Interviewer: The target is a bacterial ABM domain-containing protein: MPSAVEITTFRLTPGLTLDAFIAANADIDPWLQTQPGFISRHICLREDGVVVDMLLWDSVEAGHRAANGVTTEMAASPVHAAIDQSTVTWTIAEARHVVIRR

The starting design is a 73-residue minibinder: SLLRRVGDYDEEELPASIRALLAILRVREAHGASREAIRRQIEWAARARERAYRREPDPEILRRARFLRRLLE

Structure prediction before any mutation:
Amino acid sequence: MPSAVEITTFRLTPGLTLDAFIAANADIDPWLQTQPGFISRHICLREDGVVVDMLLWDSVEAGHRAANGVTTEMAASPVHAAIDQSTVTWTIAEARHVVIRR
Amino acid sequence: SLLRRVGDYDEEELPASIRALLAILRVREAHGASREAIRRQIEWAARARERAYRREPDPEILRRARFLRRLLE
Repeated sequence: MPSAVEITTFRLTPGLTLDAFIAANADIDPWLQTQPGFISRHICLREDGVVVDMLLWDSVEAGHRAANGVTTEMAASPVHAAIDQSTVTWTIAEARHVVIRR
Repeated sequence: SLLRRVGDYDEEELPASIRALLAILRVREAHGASREAIRRQIEWAARARERAYRREPDPEILRRARFLRRLLE
């Protein structure tokens, strides 16, 4: 089944730790579980301090819908205050080659 | 600071999302965020809840919006 990869990179607001950001996602996690096409989310921290937030979706359309919902349906989420918005990059693309461990 | 009035409440009684927001805003304040930036975030959070209330009226959502608005007073 084709899937899509959503990658968002950003810095946290000064002083905020990755663990605090992850904790701020307590409302997002169950909301994601209700989103059609949601497969998985991985939140990473690069050595240079950039957060890499990677989600897998059943389709690019599912990812676009959820990305819009995060700023509308989930506008009250504390995660928005944790992100330095001027540093955000966002992309989503169809996965054209996938290898999964047997 | 604008967040001093939160000490008038038992933080364990606040919803988890409010506690997380306030914790983030305290860090931002400690790292140089202006009073105006903090006020804008609180107002935005209150407005988000007021919009949510209009879509799905729930007295708890309204109470939380009012709590946030009181911090701005």

Where do they meet?

Designer: All structures and binding outcomes here are computed, not measured. On binder helix 2, Ala20 and Ile24 cover a helical patch formed by target Pro78, Ala81 and Ala82, while Val27, Arg28 and His31 follow the target loop from Thr13 to Leu16. On binder helix 3, Gln41 meets target Ala81, and Trp44, Ala48 and Arg49 lie over target loop residues Ala75 and Ala76. The site is largely small nonpolar side chains and backbone.

Interviewer: Each candidate is compared with the parent sequence, the best binder so far. Will Leu21 to Lys let the binder engage the target more strongly?

Designer: No, far less strongly, by prediction. Leu21, on helix 2, only grazes target Pro78 and Ala81, yet with lysine no reliable complex emerges. A charge may be unwelcome beside this nonpolar patch, or leucine may support the binder's fold.

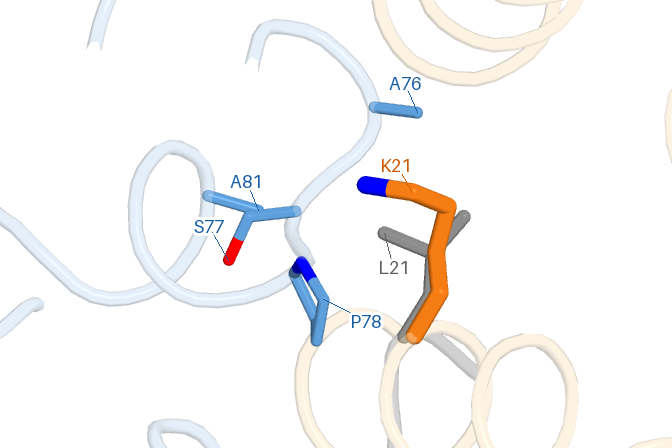
Leu21 to Lys is overlaid on the parent pose, old side chain gray and new orange, with target Ala76, Ser77, Pro78 and Ala81 in blue. These views use one predicted model apiece and draw its polar contacts as dashes; some don't hold up in repeat predictions, and the text doesn't count them.

Interviewer: Does the Leu21 to Tyr variant still hold onto the target as well as before?

Designer: No, it is predicted to hold on far less well. Leucine's light contacts again give way to an uncertain placement. Tyrosine is uncharged, so leucine's size and aliphatic shape probably matter here.

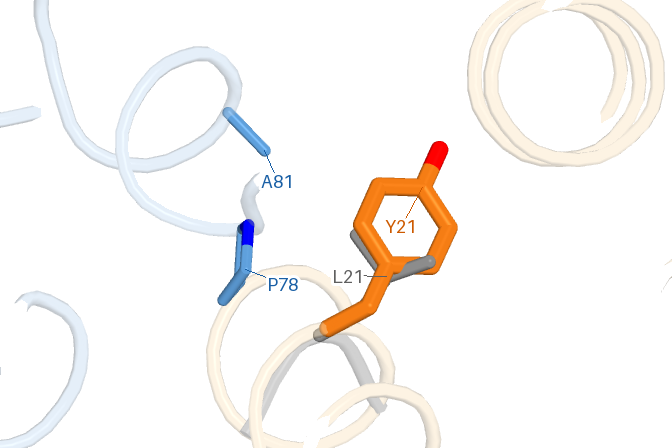
Leu21 to Tyr is overlaid on the parent pose beside target Pro78 and Ala81.

Interviewer: Is complex formation favoured or disfavoured by Val27 to Leu?

Designer: Disfavoured, in the model. Valine rests against target Gly15 and Leu16, and leucine keeps only Leu16. Binder His31 and Trp44 gain hydrogen bonds to the backbone of target Pro14 and Ala75 respectively, but these apparently do not compensate.

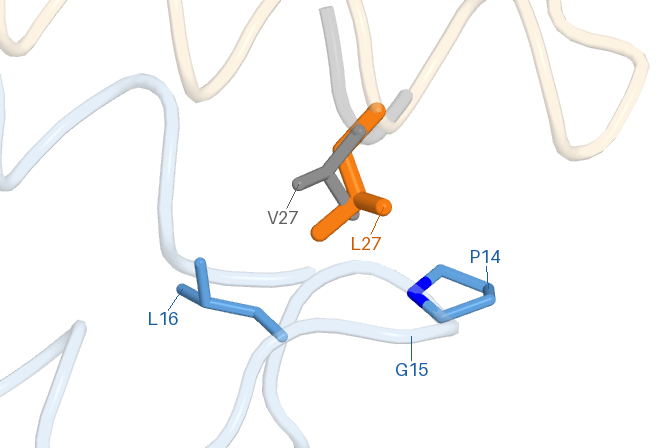
Val27 to Leu is shown with target Pro14, Gly15 and Leu16.

Interviewer: Does Ala20 to Gly weaken or strengthen binding?

Designer: It greatly weakens predicted binding. Alanine's methyl group sits against target Pro78, and without it the binder has no dependable placement. Glycine may both remove that packing and loosen helix 2.

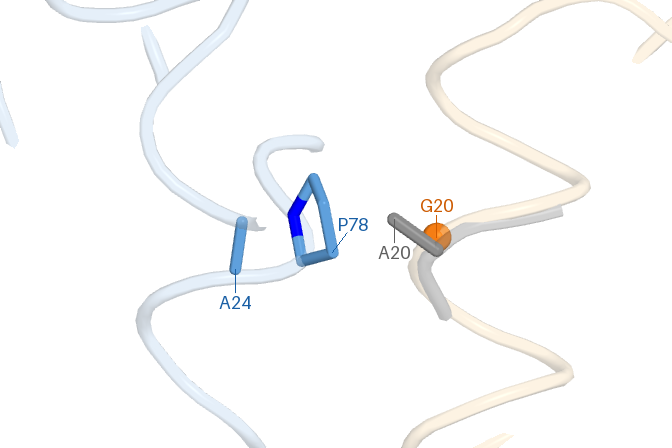
Ala20 to Gly is shown with target Ala24 and Pro78.

Interviewer: Will His31 to Arg let the binder engage more strongly?

Designer: No, the expected engagement is much weaker. Histidine lies against target Pro14 and Gly15, whereas arginine yields no convincing complex. A compact ring may suit this loop better than a long, charged chain.

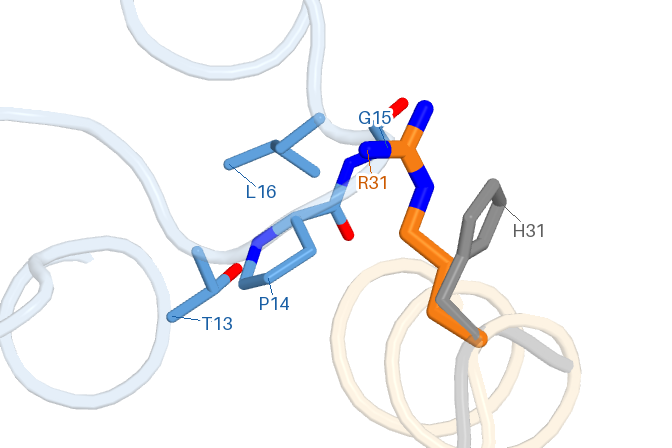
His31 to Arg is overlaid on the parent pose beside target Thr13 through Leu16.

Interviewer: With Ala20 to Ile, Val27 to Leu and Arg49 to His together, does the binder hold on as well as before?

Designer: Yes, and even better, by prediction, so this becomes the parent sequence. Ile20 keeps target Pro78 and also reaches target Ala24. Leu27 touches target Leu16, and His49 retains target Ala76. Binder Arg28 gains hydrogen bonds to target Thr13 and the Ala81 backbone, and Ser17, on helix 2, now meets target Pro78. Binder Ile24, His31 and Gln41 lose their packing against target Pro78, Gly15 and Ala81 respectively.

Isoleucine's larger nonpolar surface plausibly helps, but no single replacement can take the credit. Notably, Val27 to Leu is carried forward despite being unfavourable alone.

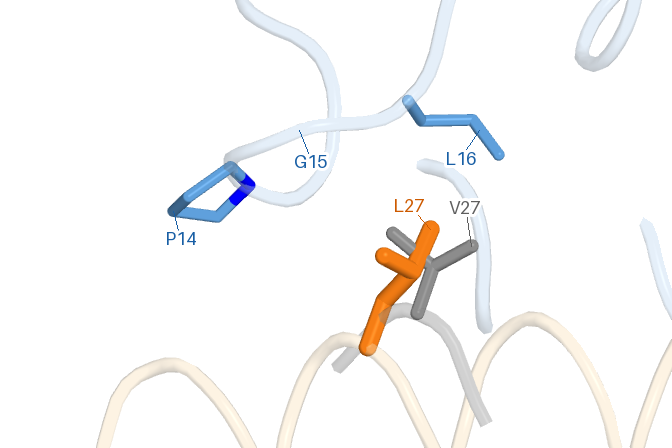
Val27 to Leu is shown in the combined candidate with target Pro14, Gly15 and Leu16.

Interviewer: Is complex formation favoured or disfavoured by Ser17 to Arg, Trp44 to Arg and Ala48 to Tyr?

Designer: Strongly disfavoured, as modelled. Arg17 leaves target Pro78 for target Ala76 and a salt bridge with target Asp27. Arg44 keeps tryptophan's partners, target Ala75 and His80, while Tyr48 retains target Ala76 but loses Ala75. Binder Arg28 loses its hydrogen bonds to target Thr13 and the backbone of Ala81 and Ile83. Those losses may outweigh the salt bridge, though the replacements cannot be judged separately.

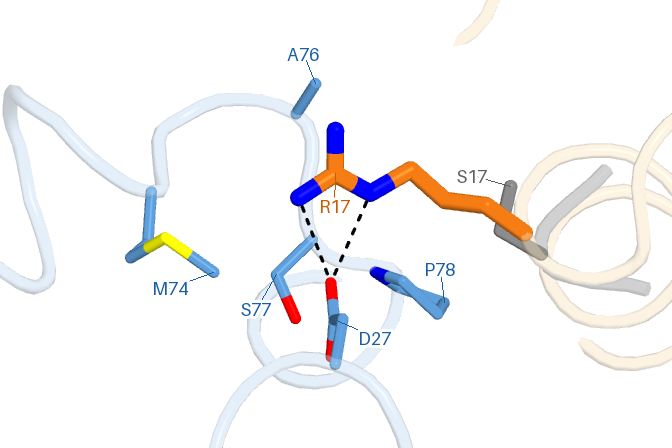
Ser17 to Arg is shown with target Asp27, Ala76 and Pro78.

Interviewer: Does Ser17 to Phe weaken or strengthen binding?

Designer: It weakens computed binding sharply. Serine fits against target Pro78, but with phenylalanine the model cannot place the binder reliably. There may be too little room for a ring.

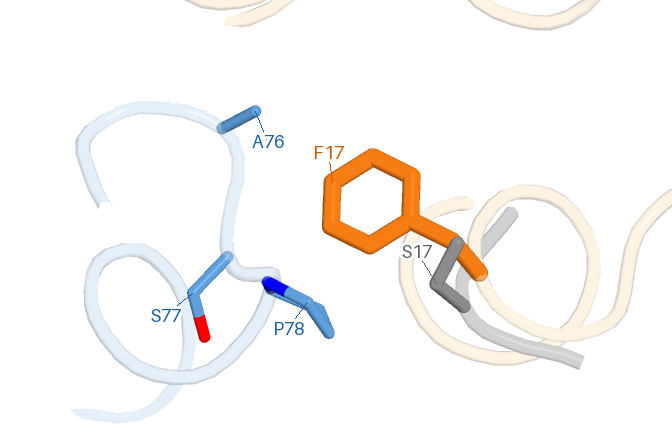
Ser17 to Phe is overlaid on the parent pose beside target Ala76, Ser77 and Pro78.

Interviewer: Will Ile20 to Leu let the binder engage more strongly?

Designer: No, less strongly, in the prediction. Leucine keeps target Ala24 and Pro78 and even adds target Ala23, so the contacts alone do not explain it. Isoleucine's branch near the backbone may simply fit better.

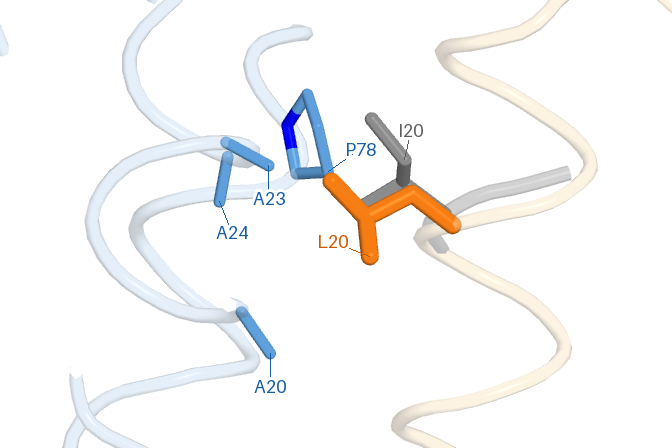
Binder Ile20 to Leu is shown with target Ala23, Ala24 and Pro78.

Interviewer: Does the His49 to Met variant hold on as well as the parent sequence?

Designer: No, its modelled hold is far poorer. Methionine still touches target Ala76, but despite some gains elsewhere, binder Ser17 leaves target Pro78, and binder Arg28 loses its hydrogen bonds to target Thr13 and Ala81. Histidine may help seat the binder so that those contacts can form.

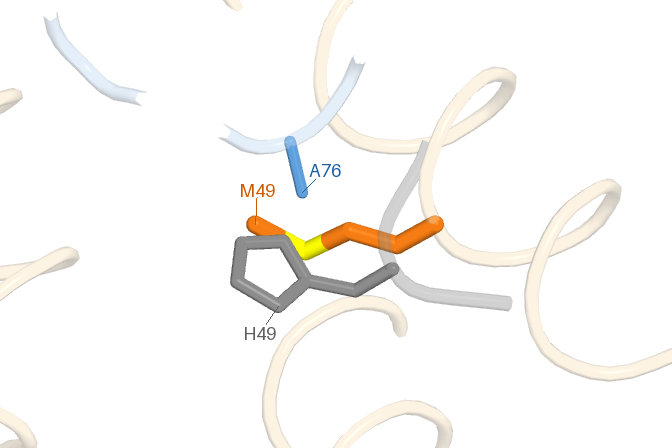
His49 to Met is shown with target Ala76.

Interviewer: Do Ser17 to Val, Gln41 to Met and Trp44 to Tyr favour or disfavour the complex?

Designer: They heavily disfavour it, by prediction. In the parent sequence, Ser17 meets target Pro78, Gln41 skims target Ala81, and Trp44 covers target Ala75 and His80. The candidate has no trustworthy bound arrangement, so the loss cannot be traced to a particular replacement.

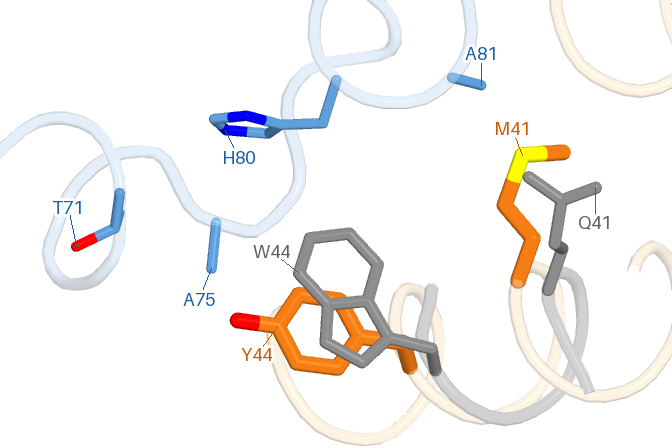
Trp44 to Tyr and Gln41 to Met are overlaid on the parent pose beside target Thr71, Ala75, His80 and Ala81.

Interviewer: Do Ile20 to Ala, Glu60 to Ala and Arg63 to Ser weaken or strengthen binding?

Designer: They greatly weaken expected binding. Binder Ala20 keeps target Pro78 but no longer reaches target Ala24, and binder Arg28 loses its hydrogen bond to the target Ile83 backbone. Positions 60 and 63, on helix 4, make no lasting target contact before or after. Lost packing is a plausible cause, but changes within helix 4 could contribute.

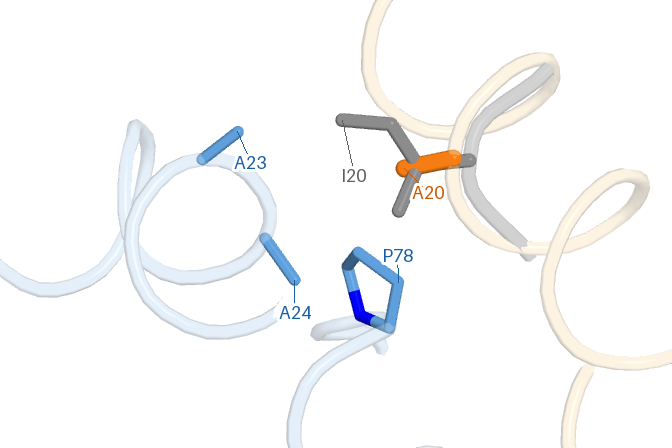
Ile20 to Ala is shown with target Ala23, Ala24 and Pro78.

Interviewer: Will His49 to Ile let the binder engage more strongly?

Designer: No, less strongly, as computed. Isoleucine preserves the contact with target Ala76, yet binder Ser17 and Arg28 lose the same interactions as with methionine. That repetition suggests nonpolar bulk cannot stand in for histidine's flat, polar ring.

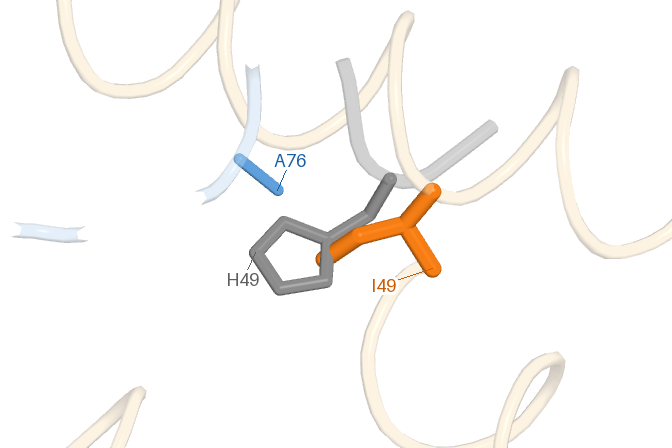
His49 to Ile is shown with target Ala76.

Interviewer: Does the Arg64 to Ala variant hold on as well as before?

Designer: Yes, and its predicted hold is even better, so Ala64 joins the parent sequence. Neither residue at this helix 4 position touches the target consistently, leaving the gain unexplained by contacts. Alanine might act through the binder's fold or overall charge.

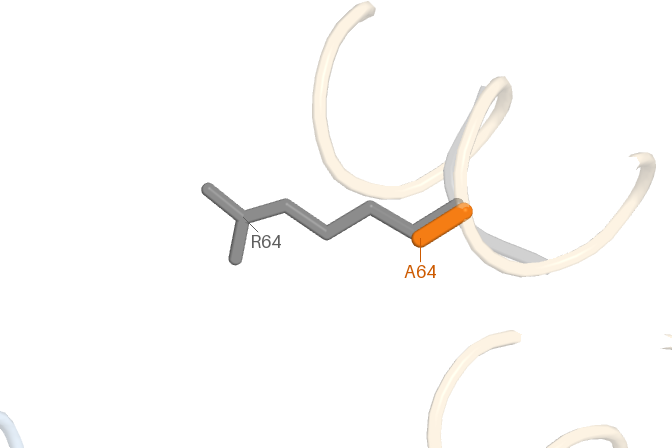
Arg64 to Ala is shown, with no target residue close enough to draw.

Interviewer: Is complex formation favoured or disfavoured by Gln41 to Ile?

Designer: Favoured, in the model, and Ile41 is carried forward. Like glutamine, it only brushes target Ala81, so no new contact accounts for the gain. A nonpolar side chain may suit the surroundings of that methyl group better than an amide.

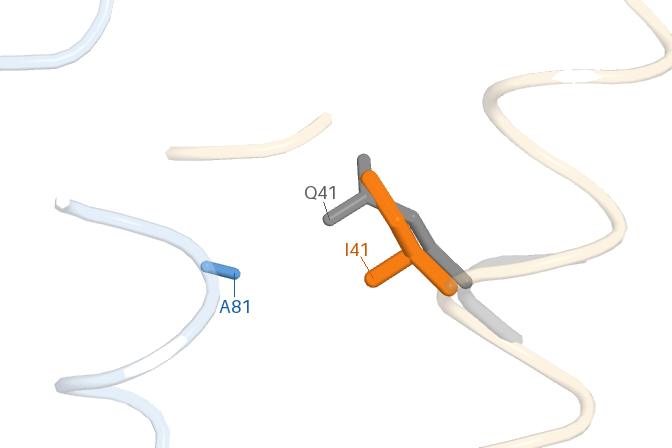
Gln41 to Ile is shown with target Ala81.

Interviewer: Does Ala48 to Met weaken or strengthen binding?

Designer: It weakens predicted binding by a wide margin. Both residues lie against target Ala75 and Ala76, so the contacts offer no clear cause. Perhaps a small side chain lets helix 3 sit more comfortably against that loop.

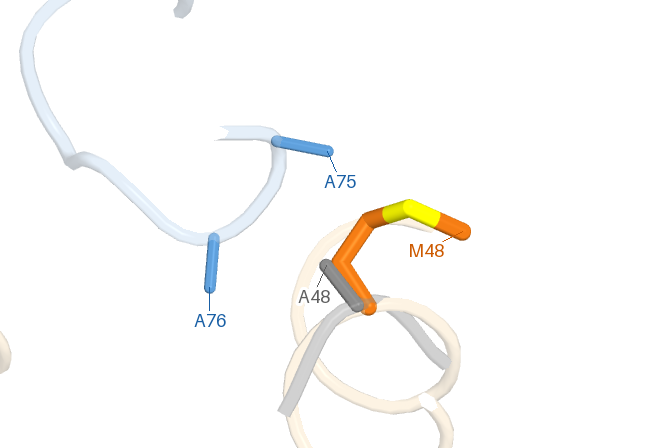
Ala48 to Met is shown with target Ala75 and Ala76.

Interviewer: Which design comes out best overall?

Designer: The one carrying Ala20 to Ile, Val27 to Leu, Gln41 to Ile, Arg49 to His and Arg64 to Ala. It is predicted to bind far better than the starting design, with a confidently modelled interface.

Its sequence is: SLLRRVGDYDEEELPASIRILLAILRLREAHGASREAIRRIIEWAARAHERAYRREPDPEILRAARFLRRLLE

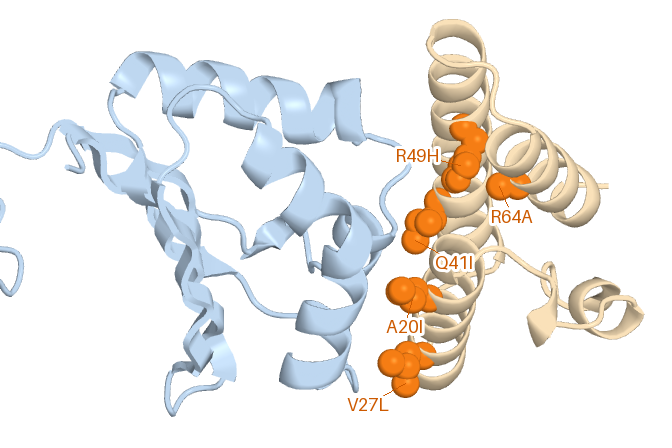
The whole final complex is shown with the target pale blue, the binder pale orange and side chains that differ from the start as orange spheres.

Interviewer: What does this target want from a binder?

Designer: The predictions favour closely fitted nonpolar packing, supported by hydrogen bonds mostly to the target's backbone. On binder helix 2, branched Ile20 and Ile24 cover target Ala24, Pro78, Ala81 and Ala82, with small Ser17 and aliphatic Leu21 alongside, while Leu27 meets target Gly15 and Leu16. Hydrogen bond donors complete that face: binder Arg28 reaches target Thr13 and the backbone of Ala81 and Ile83, and binder His31 bonds to the target Pro14 backbone.

On binder helix 3, they favour aromatic Trp44, small Ala48 and the His49 ring over target Ala75 and Ala76, with binder Arg55 bonding to the target Glu73 backbone. Nonpolar Ile41 at the binder's rim and Ala64 away from the interface also help.

The predictions argue against bulk at binder positions 17 and 48, glycine or leucine at 20, lysine or tyrosine at 21, arginine at 31, and methionine or isoleucine at 49. They also favour preserving binder Arg28's hydrogen bonds, since candidates that lose them fare worse even when they gain contacts elsewhere.